The binder covers a patch on a Nocardia thermonuclease family protein where helices run beside strands and loops, mixing hydrophobic side chains with charged ones. The binder, an 84-residue miniprotein, meets it mainly with its own strands.

Target sequence: MSRVIDGDTVAILRDSSEVKIRMLGLDTPETEDPRTPVQCFGAEAAHHATALLAHKRVLVRPDPSQDRTDRYGRLLAYVWVDGALFNLDQIAQGFGYEYTYSPSHPYRYQREFHAAARYARAHDLGLWSPATCNGVTD

Starting binder: MSIEKKIEKELKKLFKKFGNKSFYLVIKEGNFSIVIFKADDFVFINIQYNDDVYELSPSDKLSKKKIKKLFKKVVKKVEKLLKK

Nothing here is measured in a laboratory: structures and outcomes alike come from computed predictions. Each variant is compared with the parent, the best design so far, and every replacement is in the binder.

## Positions 23, 24 and 37

Problem: What happens with methionine in place of Phe23, tryptophan in place of Tyr24 and aspartate in place of Phe37?

Solution: The variant ranks far lower, with no reliable pose. In the parent, Phe23 only grazes the target, Tyr24 hydrogen-bonds to target Asp89, and Phe37 rests on target Leu88, Ala115, Ala116 and Tyr119. A charge probably suits that hydrophobic patch poorly.

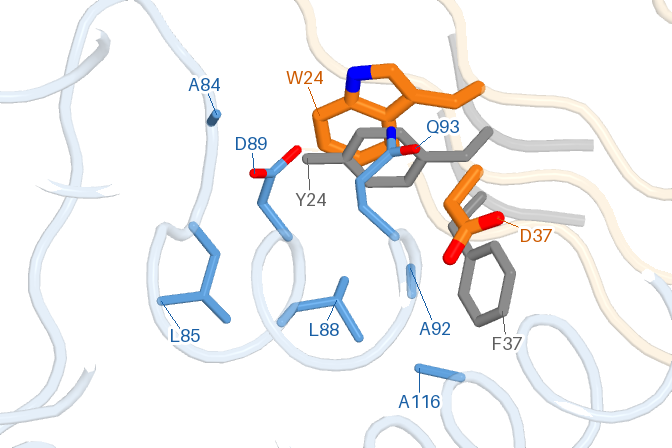
Trp24 and Asp37, overlaid on the parent's pose near target Leu88 and Asp89, with old side chains gray, new ones orange and target residues blue. Throughout, dashed lines are the polar contacts of just the one model drawn; only those that persist from model to model count as bonds in the text.

## Positions 37 and 44

Problem: How does the binder fare with aspartate in place of Phe37 and methionine in place of Phe44?

Solution: It comes out far behind in the prediction and cannot be placed confidently. Phe44, on the third strand, covers target Leu85, Leu88, Tyr109 and Glu112 in the parent. Removing both rings may strip the interface's hydrophobic center.

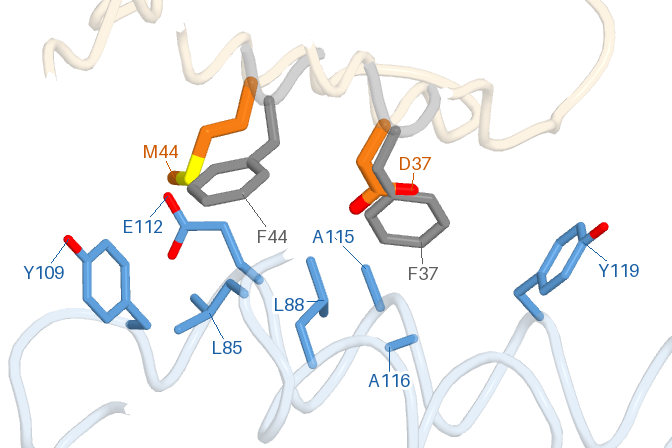
Asp37 and Met44, overlaid on the parent's pose near target Leu88 and Tyr109.

## Positions 37 and 42

Problem: What about glutamine in place of Phe37 and leucine in place of Phe42?

Solution: The predicted effect is negative, and the pose is uncertain. Glutamine brings a polar amide to the hydrophobic patch, while leucine offers less surface than the ring lying against target Glu112 and Ala115. Either could be responsible.

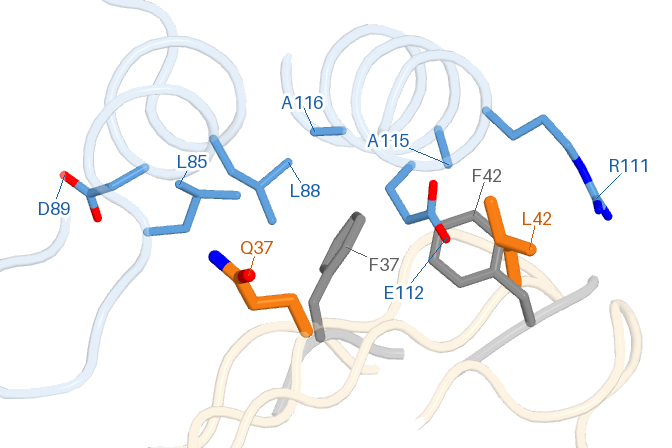
Gln37 and Leu42 with target Leu88, Glu112 and Ala115.

## Positions 22 and 24

Problem: What follows from asparagine in place of Ser22 and phenylalanine in place of Tyr24?

Solution: This pair ranks lower and yields no dependable pose. The parent's loop residue Ser22 touches target Tyr119. Phenylalanine keeps the ring at 24 but lacks the hydroxyl for bonding to target Asp89, a plausible cost.

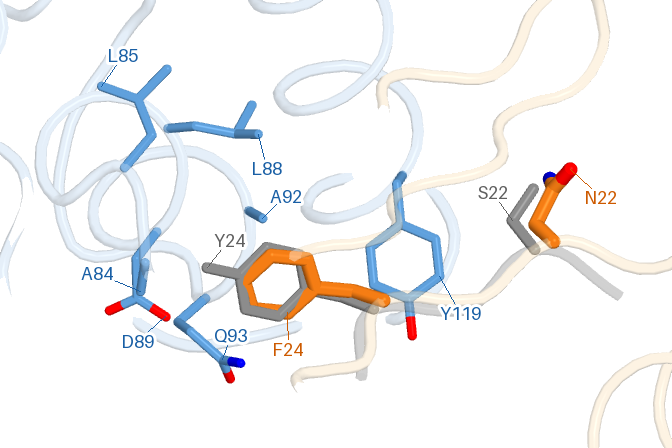
Asn22 and Phe24 with target Asp89 and Tyr119.

## Positions 24, 42 and 46

Problem: What is the effect of leucine in place of Tyr24, tyrosine in place of Phe42 and methionine in place of Asn46?

Solution: The combination is predicted to be deleterious, leaving the pose unresolved. Leucine's side chain cannot hydrogen-bond to target Asp89, and tyrosine adds a polar group at a packing position. Asn46 only brushes target Trp80 and Leu85, so methionine's part is unclear.

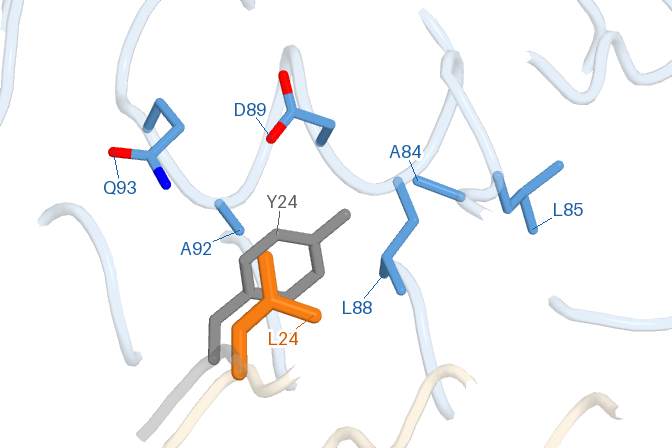
Leu24 with target Leu88, Asp89 and Ala92.

## Positions 37, 53 and 58

Problem: Where do serine in place of Phe37, methionine in place of Val53 and leucine in place of Pro58 leave the design?

Solution: It ranks much lower, without a trustworthy pose. Small, polar serine would probably leave target Leu88 and Ala116 uncovered. The other replacements may contribute: the parent's Val53 lies on target Leu59 and Trp80, while Pro58 hardly reaches the target.

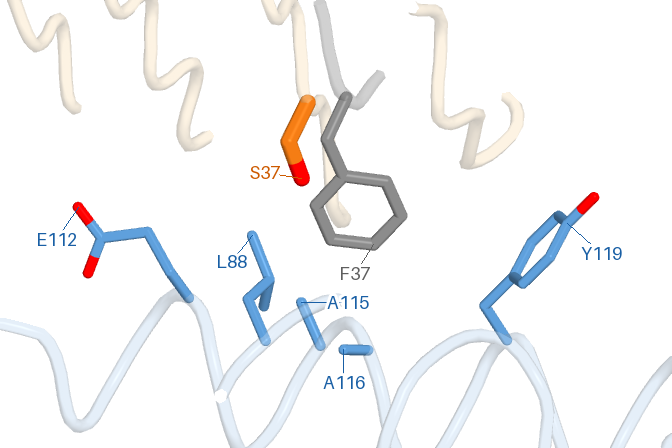
Ser37 with target Leu88, Ala115 and Ala116.

## Positions 22 and 48

Problem: What comes of valine in place of Ser22 and arginine in place of Gln48?

Solution: The variant is predicted to bind more weakly, and its placement is unsure. In the parent, Gln48 hydrogen-bonds to the backbone of target Gly83. Longer, charged arginine may fit that loop badly, though valine beside target Tyr119 could also matter.

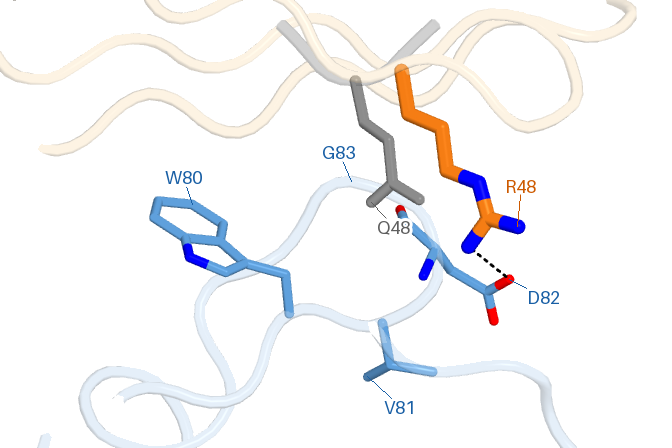
Arg48 with target Trp80, Asp82 and Gly83.

## Positions 33 and 37

Problem: What happens with glycine in place of Ser33 and methionine in place of Phe37?

Solution: This variant ranks far higher and becomes the parent. Met37 keeps target Leu88, Ala115 and Ala116 but lets go of Tyr119, while position 33 still only skims the target. Binder Tyr24 gains target Ala92 and binder Val26 gains Gly83 and Ala84, although binder Asp41 loses its salt bridge to Arg118. A slimmer, flexible side chain may let the sheet settle better, but glycine could share the credit.

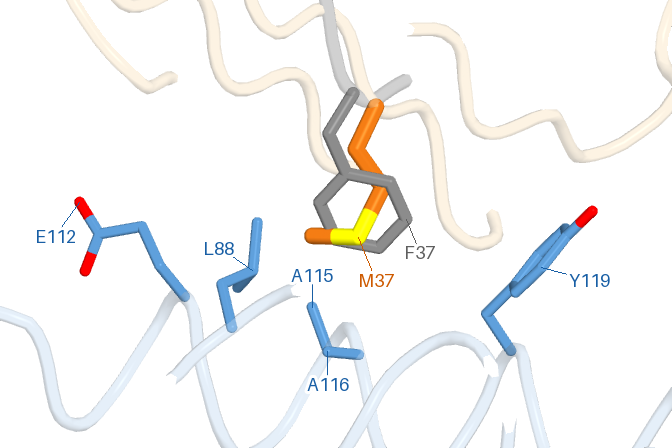
Met37 with target Leu88, Ala115, Ala116 and Tyr119.

## Positions 44, 50 and 51

Problem: How about tyrosine in place of Phe44, arginine in place of Asn50 and glutamate in place of Asp51?

Solution: The predicted effect is strongly negative. Tyr44 retains target Leu88 and Glu112 but loses Tyr109, perhaps because its hydroxyl fits poorly. Glu51 trades a salt bridge with target Arg57 for a backbone hydrogen bond to Arg61. Position 50 has no lasting contact either way.

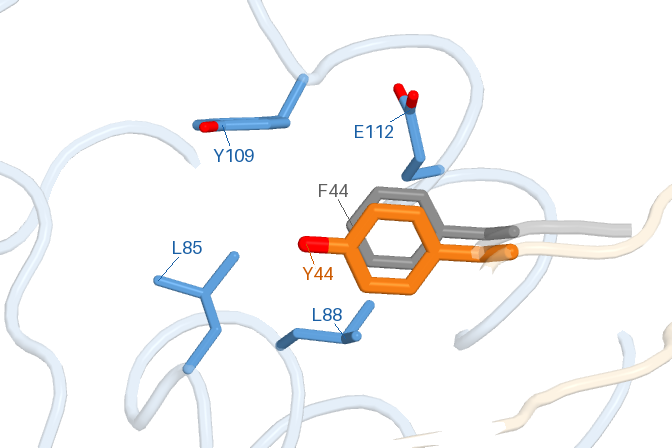
Tyr44 with target Leu88, Tyr109 and Glu112.

## Positions 37 and 44 again

Problem: What results from phenylalanine in place of Met37 and glutamine in place of Phe44?

Solution: The design comes out far behind in the prediction. Phe37 regains target Tyr119, but Gln44 keeps only Glu112, abandoning Leu88 and Tyr109, and binder Val26 leaves the target. An amide is probably a poor cover for these hydrophobic residues.

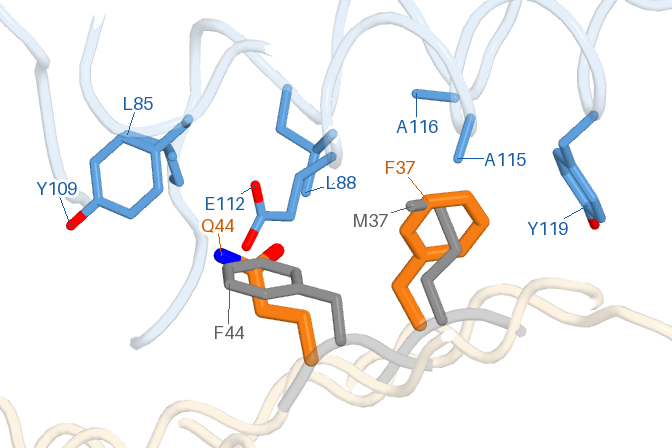
Phe37 and Gln44 with target Leu88, Glu112 and Tyr119.

## Positions 23, 37 and 51

Problem: What do tryptophan in place of Phe23, isoleucine in place of Met37 and isoleucine in place of Asp51 do?

Solution: They are predicted to be highly deleterious, and no firm pose emerges. Ile51 cannot form the salt bridge to target Arg57. Isoleucine's branching near the backbone may fit badly at 37, and tryptophan adds bulk near target Tyr119.

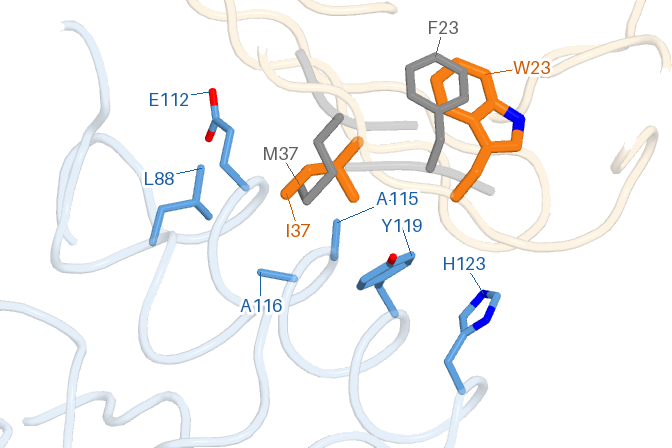
Trp23 and Ile37 with target Leu88, Ala116 and Tyr119.

## Positions 39 and 42

Problem: What is predicted for arginine in place of both Ala39 and Phe42?

Solution: The variant ranks far lower, with no credible placement. Both parent residues touch target Ala115, and Phe42 also meets Arg111 and Glu112. Long positive side chains may crowd this helix and repel target Arg111 and Arg118.

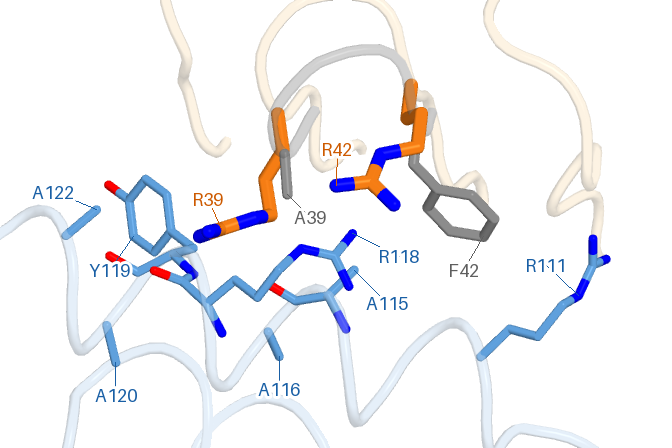
Arg39 and Arg42, overlaid on the parent's pose near target Arg111, Ala115 and Arg118.

## Positions 35 and 37

Problem: How does the design respond to glutamine in place of Val35 and leucine in place of Met37?

Solution: The predicted effect is positive, and both replacements carry forward. Gln35 keeps valine's contact with target Ala84, adds Leu85 and hydrogen-bonds to that residue's backbone. Leu37 stays on target Ala115 and Ala116, exchanging Leu88 for Tyr119. The new bond may help offset binder Asp40's lost salt bridge to target Arg118.

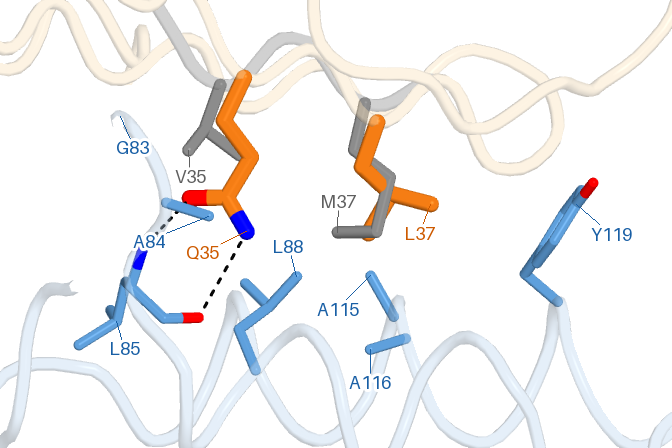
Gln35 and Leu37 with target Ala84, Leu85 and Ala116.

## Positions 46, 53 and 55

Problem: What follows from leucine in place of Asn46, methionine in place of Val53 and tyrosine in place of Glu55?

Solution: The trio comes out ahead in the prediction, giving a new parent. Leu46 trades a hydrogen bond to target Trp80 for packing against Trp80, Leu85 and Tyr109. Met53 extends from target Trp80 to Leu59 and Arg61. Tyr55 gives up glutamate's links to target Arg108 and Tyr109 and hydrogen-bonds to Glu112. Broader hydrophobic cover may explain the gain; Met53 also appeared in a losing variant, so its own share is unknown.

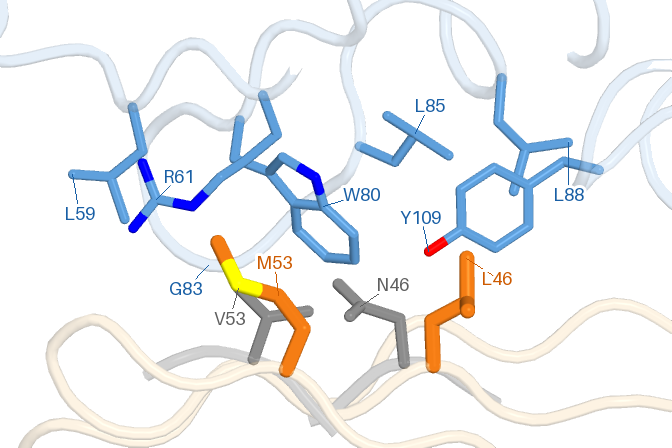
Leu46 and Met53 with target Leu59, Trp80 and Leu85.

## Positions 24 and 46

Problem: What about proline in place of Tyr24 and lysine in place of Leu46?

Solution: Binding is predicted to be much weaker, and the pose is indeterminate. Proline removes the bond to target Asp89 and may distort the first strand. Lysine brings a charge to hydrophobic target Trp80, Leu85 and Tyr109.

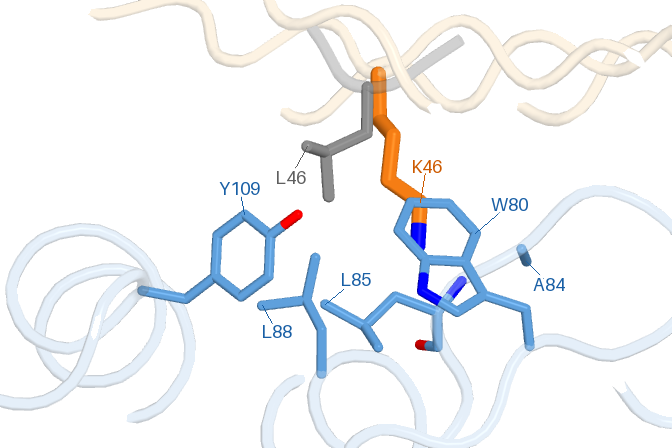
Lys46, overlaid on the parent's pose near target Trp80, Leu85 and Tyr109.

## Positions 42 and 60

Problem: What happens with glutamine in place of Phe42 and arginine in place of Asp60?

Solution: The variant ranks lower. Gln42 hydrogen-bonds to target Arg118 but gives up packing against Arg111, Glu112 and Ala115, and binder Phe44 slips off target Leu88. Position 60 has no stable contact before or after, so lost packing is the likelier cause.

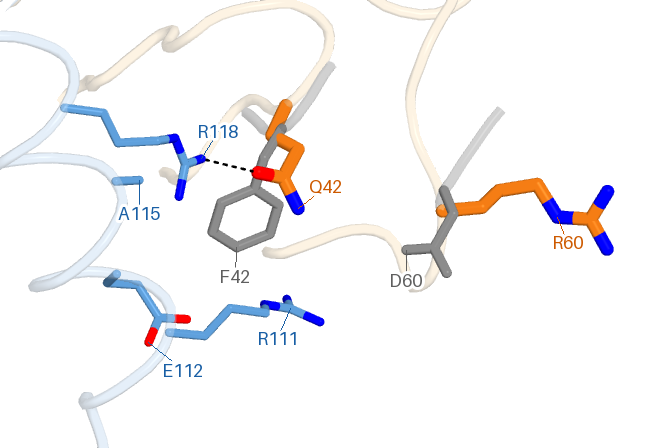
Gln42 and Arg60 with target Arg111, Ala115 and Arg118.

## Positions 24, 44 and 55

Problem: What comes of histidine in place of both Tyr24 and Phe44, with phenylalanine in place of Tyr55?

Solution: The predicted effect is strongly negative. Both histidines keep their packing partners, but His24 loses the hydrogen bond to target Asp89. Phe55 loses the one to target Glu112, shifting onto Trp80 and Tyr109. The missing hydroxyls may matter, as may the greater polarity at 44.

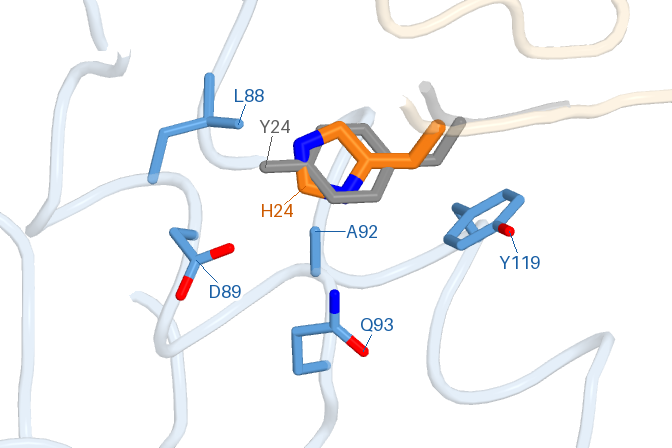
His24 with target Asp89, Ala92 and Tyr119.

## What the target wants

The best design carries Gly33, Gln35, Leu37, Leu46, Met53 and Tyr55. It ranks far higher than the start, with a confidently predicted interface.

Final binder: MSIEKKIEKELKKLFKKFGNKSFYLVIKEGNFGIQILKADDFVFILIQYNDDMYYLSPSDKLSKKKIKKLFKKVVKKVEKLLKK

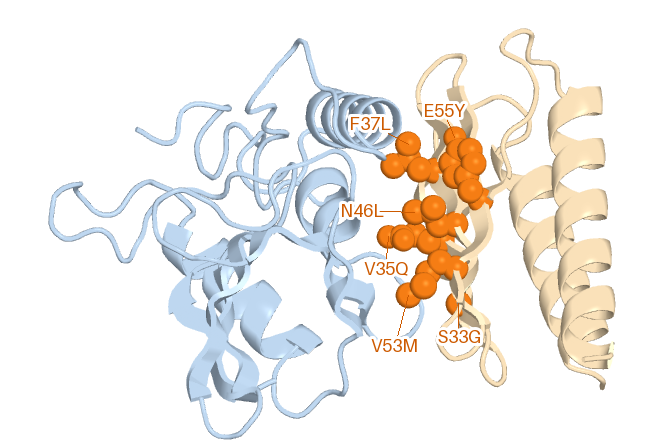
The final complex, with the target pale blue, the binder pale orange and changed side chains as orange spheres.

Since replacements always came in groups, each position's preference is an inference. The predictions favor a hydrophobic center: leucine or methionine at binder position 37 over target Ala115 and Ala116, phenylalanines at 42 and 44 around target Glu112, and leucine at 46 with methionine at 53 around target Trp80.

Around it, they favor well-matched polar groups: binder Tyr24 and Tyr55 bonding to target Asp89 and Glu112, binder Gln35 and Gln48 to the backbone of target Leu85 and Gly83, and binder Asp51 pairing with target Arg57.

They disfavor variants that replace Tyr24, Phe42 or Phe44, put polar residues or isoleucine at 37, or bring positive charges to 39, 42, 46 or 48.